The target is a transporter from Pseudomonadota, possibly a single domain of it: MSAPQPKNPLHGFTLQQILELLLAQNGGFAGLAKQVKLNCFTNDPSINSSLKFLRKTPWARTEIEQLFIRQRLYQKTDQT

The starting binder is a nanobody, numbered sequentially along its chain: EVQLVESGGGLVQAGGSLRLSCVASGIDLSNRATAWYRQPPGNERDWVATILGDLILYADSVKGRFTVSRDNAKNTLYLQMNSLEPEDTATYYCWDTKYQIWGQGTLVTVSS

The two are predicted to dock like this:
Amino acid sequence: MSAPQPKNPLHGFTLQQILELLLAQNGGFAGLAKQVKLNCFTNDPSINSSLKFLRKTPWARTEIEQLFIRQRLYQKTDQT
Amino acid sequence: EVQLVESGGGLVQAGGSLRLSCVASGIDLSNRATAWYRQPPGNERDWVATILGDLILYADSVKGRFTVSRDNAKNTLYLQMNSLEPEDTATYYCWDTKYQIWGQGTLVTVSS
Repeated sequence: MSAPQPKNPLHGFTLQQILELLLAQNGGFAGLAKQVKLNCFTNDPSINSSLKFLRKTPWARTEIEQLFIRQRLYQKTDQT
Repeated sequence: EVQLVESGGGLVQAGGSLRLSCVASGIDLSNRATAWYRQPPGNERDWVATILGDLILYADSVKGRFTVSRDNAKNTLYLQMNSLEPEDTATYYCWDTKYQIWGQGTLVTVSS
């Protein structure tokens, strides 16, 4: 595990945590779909199916990670 | 059978404190993202805070003033609200991300 010197806003968050926090912030899959146009959020979405898609689709994963950063969710538990 | 019931709302003076409760039945709050939202009169619902396991996130407008906690034995989520301002006046809801359900809400009115 590398020890990055620059502050990485995604450091310490799994993809699943990022997705769940975005869902909670945006009112579920319906709300998230308004923010990011991904098919995994509109056709019978689930956390598991969305994770499967995001893990194999780098551009979609990047969209989700950038939204997480824009909503500043990365600072909520950045160490005690 | 899945139900969220909010309580603890009321009238409070600015600068005051209030603790809200959200009692869940039919679901287990301990292993899922659960959130507090609020809907000011005549406005859309705004996200307030989320708890997911040990992660607790707050909207910037309430950070430092509101505290979320969970009592797993009572399957209850709490929102401790301190230093209340008139802008905090809203109906407060808890939200379960997995089942995408709301409670009925509890009204908080903060007077100047």

All structures and binding effects described here are predicted by computation, and none has been measured.

## Round 1: A35Y/L52S/T97V

Before A35Y/L52S/T97V, binder Ala35 grazes target Ala24, Leu52 rests on target Gln17 and Leu21, and Thr97 meets target Leu23. The variant comes out far behind the starting design in the prediction. It has no reliable pose. Tyrosine may crowd the target helix, but the three effects cannot be separated.

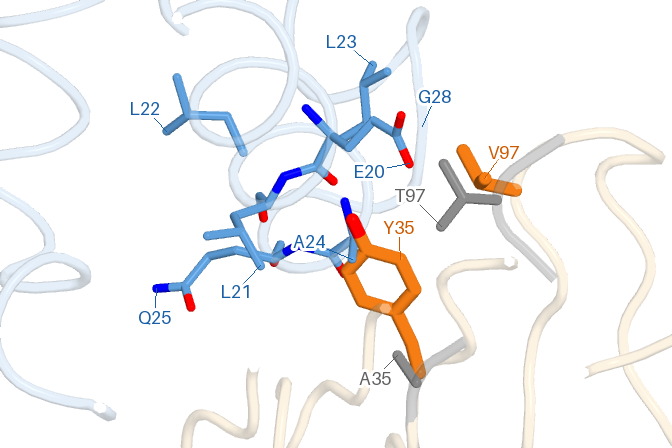
T97V and A35Y on the earlier pose, with old side chains gray, new ones orange, and target residues, including Leu23 and Ala24, blue. In every panel, a dashed line is a polar contact in that particular model; some don't hold up in repeat predictions, and the text doesn't count them.

## Round 2: W95V

W95V shrinks a CDR3 tryptophan that lies against target Gly27 and Gly28. This swap alone is predicted to diminish binding sharply, and no dependable complex emerges. Glycines leave their backbone exposed, and a broad, flat ring probably covers it in a way that valine cannot.

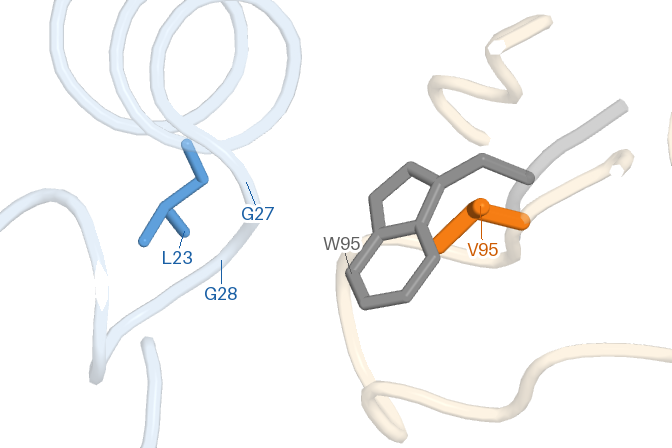
W95V beside target Leu23, Gly27 and Gly28.

## Round 3: T50K/L52R/L57V/W95E

T50K/L52R/L57V/W95E alters four contacting binder residues. On the target, Thr50 touches Ala24; Leu52 touches Gln17 and Leu21; Leu57 reaches Leu21, Leu73 and Lys76; and Trp95 covers the glycine pair. The variant scores far below the start and cannot be placed with confidence. Losing tryptophan could suffice, and new charges on a largely nonpolar surface may add to the cost.

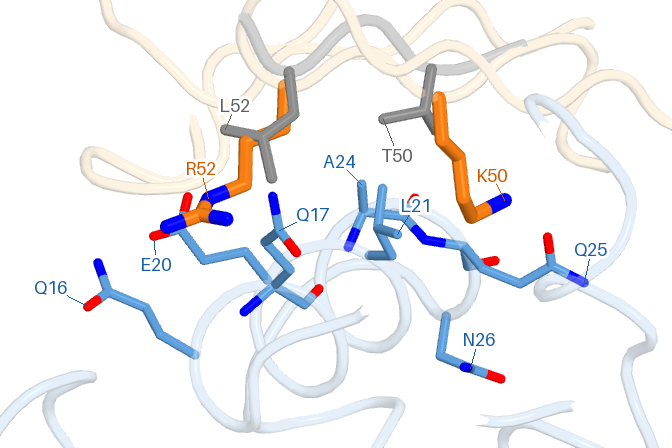
L52R and T50K on the earlier pose, near target Gln17, Leu21 and Ala24.

## Round 4: A33V/I56L/T97V

In A33V/I56L/T97V, the outgoing Ala33 of CDR1 contacts target Glu20, Ile56 of CDR2 brushes target Lys76, and Thr97 of CDR3 meets target Leu23. The combination outperforms the start in silico and becomes the current lead.

Val33 adds target Leu21, while Val97 spans target Glu20, Leu23 and Ala24. Target Gln75 gains a hydrogen bond from the Leu56 backbone and contact with binder Leu55, though binder Thr50 leaves target Ala24. Fuller nonpolar coverage of the helix is a plausible cause, but no swap is isolated.

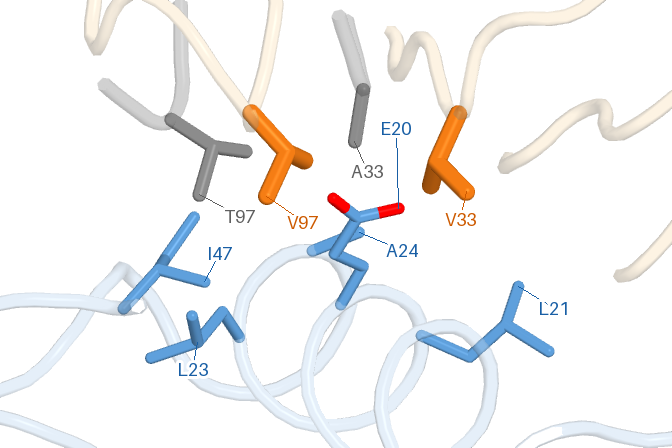
T97V and A33V against target Glu20, Leu21, Leu23 and Ala24.

## Round 5: S30E

S30E puts a negative charge in CDR1, where Ser30 has no lasting target contact. The swap is predicted to be harmless but brings no gain, and is not kept. Glutamate also stays off the target, which probably explains the tie.

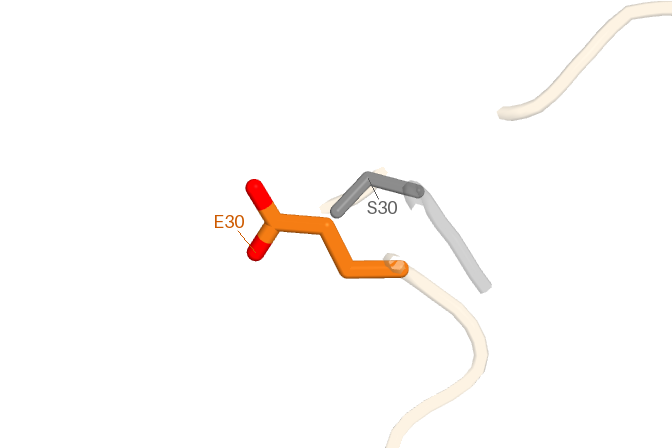
S30E, with no target residue close enough to draw.

## Round 6: V33S/W95M/V97K

V33S/W95M/V97K replaces both binder valines on the helix around target Glu20, along with Trp95, which now covers target Leu23 and Ala24 besides the glycines. The set is predicted to be very harmful. No trustworthy pose remains, plausibly because the ring is lost while two nonpolar contacts turn polar or charged.

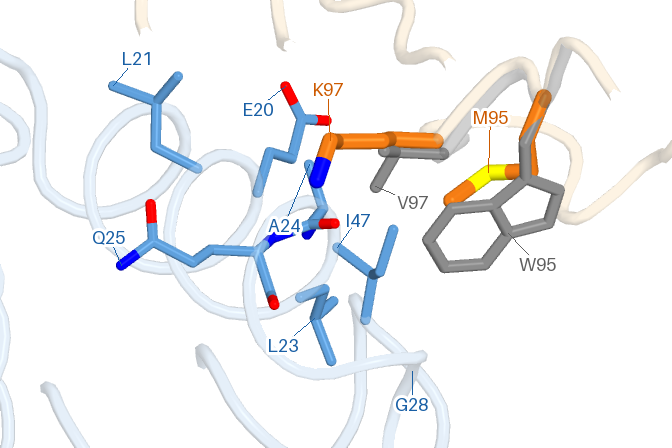
V97K and W95M on the earlier pose, near target Glu20, Leu23 and Gly28.

## Round 7: V33L

V33L lengthens the binder side chain that sits on target Glu20 and Leu21. It underperforms the current lead in silico. Leu33 additionally reaches target Ala24, but binder Val97 loses that residue and binder Leu55 loses target Gln75. The extra bulk appears to disturb the fit elsewhere.

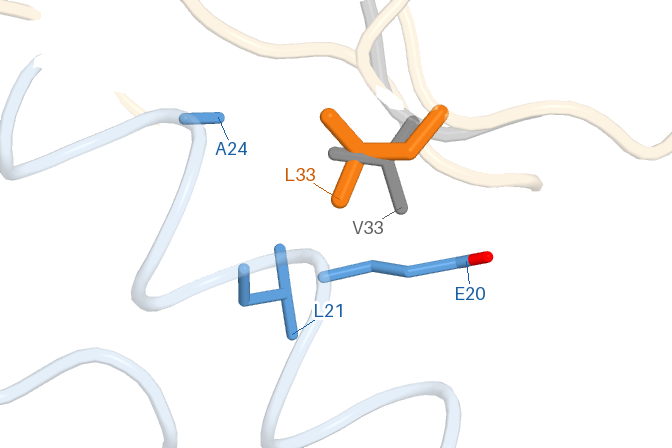
V33L beside target Glu20, Leu21 and Ala24.

## Round 8: L55S/L56S

L55S/L56S changes CDR2, where Leu55 nestles against target Phe13, Leu21 and Gln75, and the Leu56 backbone bonds to Gln75. The pair comes out behind in the prediction. Ser55 instead touches target Lys76, and Ser56 hydrogen-bonds to the backbone of target Thr77. These polar contacts seem not to repay the lost hydrophobic packing.

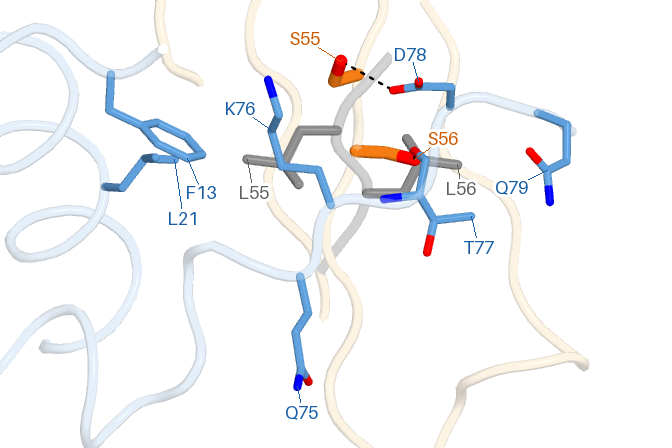
L55S and L56S with target Phe13, Leu21 and Gln75 through Gln79.

## Round 9: L55T/W95N/V97K

L55T/W95N/V97K puts polar groups where binder Leu55 meets target Phe13 and Leu21, and where binder Trp95 and Val97 share target Leu23 and Ala24. The variant scores far below the current lead. Its placement is uncertain, probably reflecting the loss of nonpolar surface, including the tryptophan ring.

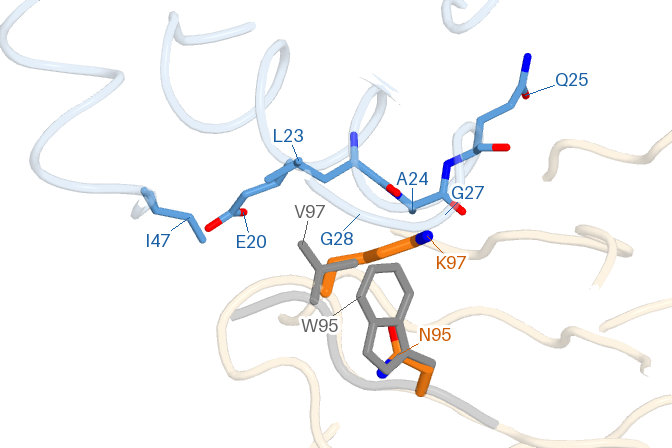
V97K and W95N on the earlier pose, near target Leu23, Ala24 and Gly27.

## Round 10: L55S/L56Q/W95S

L55S/L56Q/W95S exchanges the two binder leucines beside target Gln75 and the tryptophan over the target glycines. Together the swaps are predicted to diminish binding greatly. No convincing pose is found, as with the earlier replacements of Trp95, so the share owed to CDR2 is unclear.

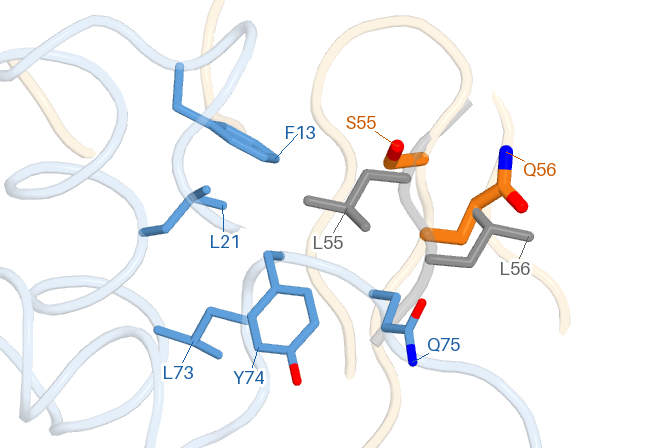
L55S and L56Q near target Phe13, Leu21 and Gln75.

## Round 11: L52A/L56T/K98W

L52A/L56T/K98W affects binder Leu52, on target Gln17 and Leu21; Leu56, bonded to target Gln75; and Lys98, which skims target Glu20 and Ile47. The variant comes out about level in the prediction and is not adopted.

Trp98 settles against target Ile47, while Ala52 only grazes target Leu21 and Thr56 brushes target Thr77. Binder Val33 and Leu55 lose target Leu21 and Gln75, respectively. A gain in CDR3 may offset these losses.

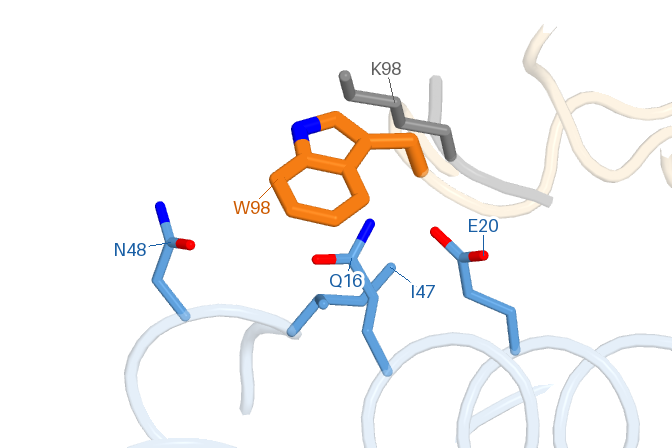
K98W near target Glu20 and Ile47.

## Round 12: A35D/L52A/L55G/L57V

A35D/L52A/L55G/L57V adds an acid where binder Ala35 skims target Ala24, and trims three CDR2 leucines covering a target patch that includes Phe13, Leu21 and Leu73. The variant underperforms badly in silico, with no reliable pose. A buried charge, thinner hydrophobic coverage or both could be responsible.

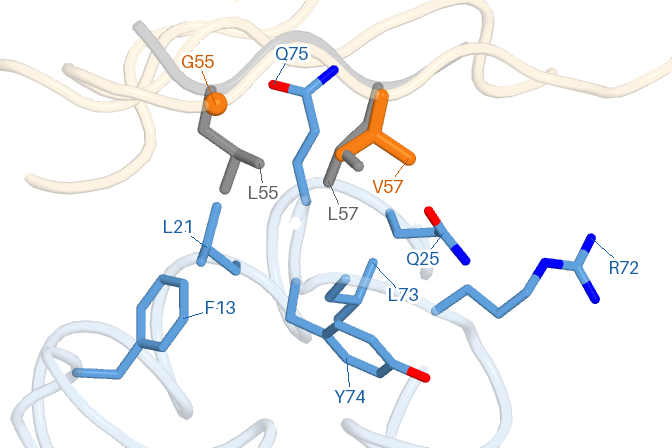
L55G and L57V on the earlier pose, near target Phe13, Leu21 and Leu73.

## Round 13: K98G

K98G removes a CDR3 side chain that only brushes target Glu20 and Ile47. The swap is predicted to boost binding and joins the current lead. Gly98 retains just a glancing contact with Ile47, so new packing does not explain the gain. Glycine may let the loop turn more easily.

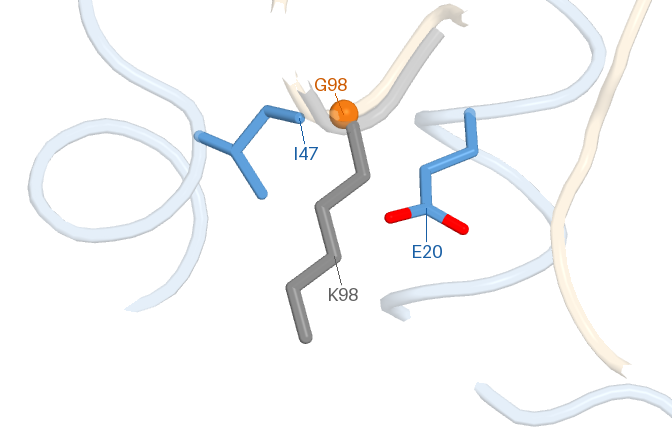
K98G beside target Glu20 and Ile47.

## Round 14: L56Q/L57V/V97M

Before L56Q/L57V/V97M, binder Leu56 no longer holds a steady contact, Leu57 touches target Leu73, and Val97 fits against target Glu20, Leu23 and Ala24. The variant falls far behind the current lead in the prediction.

Met97 trades target Ala24 for Ile47, Val57 keeps target Leu73, and Gln56 skims target Gln75 and Lys76. Binder Trp47 gains target Leu73 and binder Asp60 forms a salt bridge with target Arg72, but binder Val33 and Leu55 both lose target Leu21. This suggests an unfavorable shift on the helix, though no single swap can be blamed.

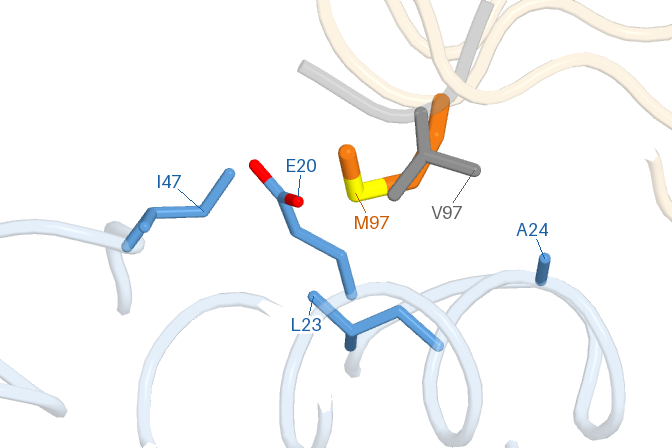
V97M among target Glu20, Leu23, Ala24 and Ile47.

## Round 15: N31G/Y99T

N31G/Y99T changes Asn31 in CDR1 and Tyr99 in CDR3, neither of which consistently touches the target. The pair is predicted to be helpful and is carried forward. The new residues make no steady contact either, leaving the gain unexplained, although loop shape might contribute.

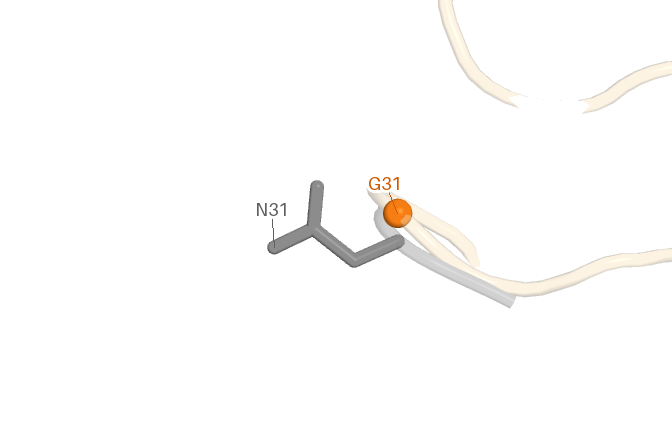
N31G, with no target residue within drawing range.

## Round 16: S30E

S30E recurs, now next to binder Gly31, with Ser30 still clear of the target. It scores about even with the current lead and is set aside. Glu30 again finds no partner, suggesting a tolerant position.

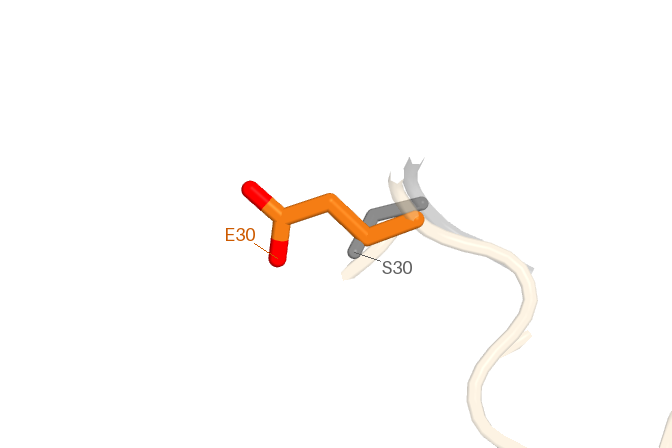
S30E, with no target residue near enough to show.

## Round 17: L52F/L55I/Q100L

L52F/L55I/Q100L replaces binder Leu52, on target Gln17 and Leu21; Leu55, on target Phe13, Leu21 and Gln75; and Gln100, which grazes target Phe29. Predicted binding is essentially unchanged, and the current lead stays. Phe52 keeps the same partners and Leu100 presses against Phe29, but Ile55 retains only Phe13. The gain and loss may cancel.

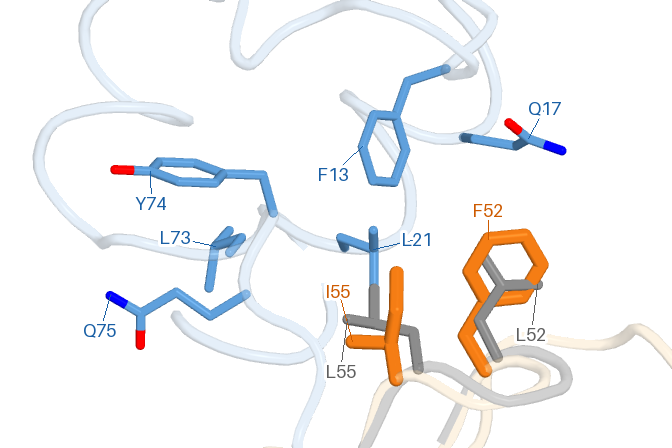
L55I and L52F near target Phe13, Gln17 and Leu21.

## Round 18: D28I/S30E/G53N/Q100F

Of the binder residues changed in D28I/S30E/G53N/Q100F, Asp28, Ser30 and Gly53 lack stable target contacts, and Gln100 lightly touches target Phe29. The variant outperforms the current lead in silico and replaces it.

Phe100 lies against target Leu23, Phe29 and Ile47, while the other new residues stay unengaged. Binder Tyr37 loses its hydrogen bond to the backbone of target Gln25. An aromatic ring on this hydrophobic patch is a plausible benefit, but Q100F is not tested alone.

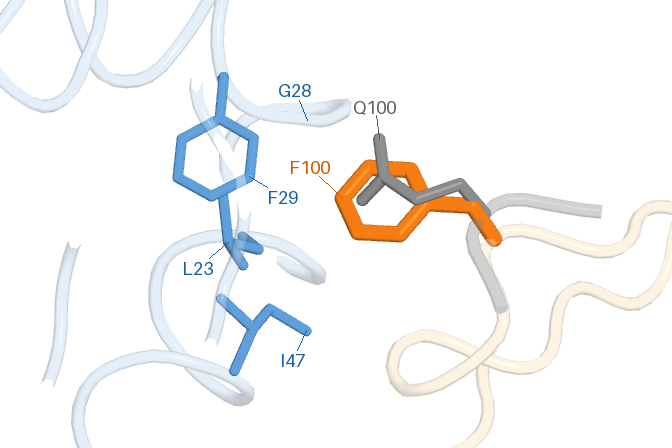
Q100F with target Leu23, Gly28, Phe29 and Ile47.

## The final design

The best design overall carries D28I/S30E/N31G/A33V/G53N/I56L/T97V/K98G/Y99T/Q100F. It comes out far ahead of the start in the prediction, with a confidently modelled interface.

Its sequence is: EVQLVESGGGLVQAGGSLRLSCVASGIILEGRVTAWYRQPPGNERDWVATILNDLLLYADSVKGRFTVSRDNAKNTLYLQMNSLEPEDTATYYCWDVGTFIWGQGTLVTVSS

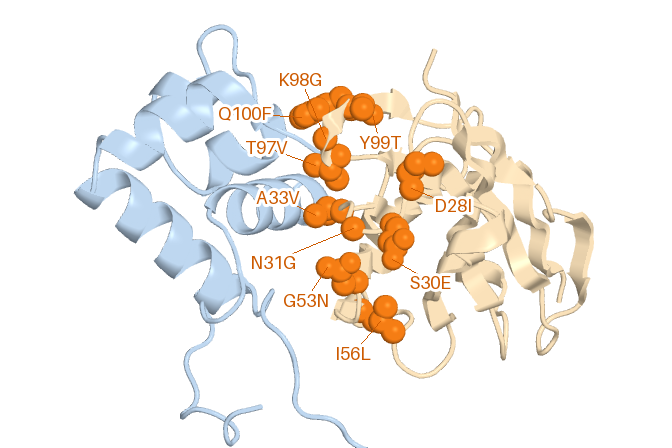
The final complex, with the target pale blue, the binder pale orange and side chains changed from the start as orange spheres.

## What this target wants from a binder

The predictions favor close nonpolar coverage of the target helix from Gln17 to Ala24 and the patches flanking it. In CDR3, that means tryptophan at 95 over target Gly27 and Gly28, a compact valine at 97, and probably an aromatic ring at 100. Binder position 33 prefers valine to leucine, and 98 prefers glycine to lysine.

In CDR2, leucines at 52, 55 and 57 together cover target Phe13, Leu21 and Leu73 through Gln75, although 52 tolerates alanine or phenylalanine in some combinations. Framework Tyr37 hydrogen-bonds to the target backbone at Ala24 and Gly27, and framework Trp47 rests on target Gln25, but neither is varied.

The predictions most consistently disfavor replacing Trp95. Combinations with small polar residues or glycine at 55, or long side chains at 97, also fare poorly, as do swaps that win new contacts while pulling binder Leu55 away from target Leu21.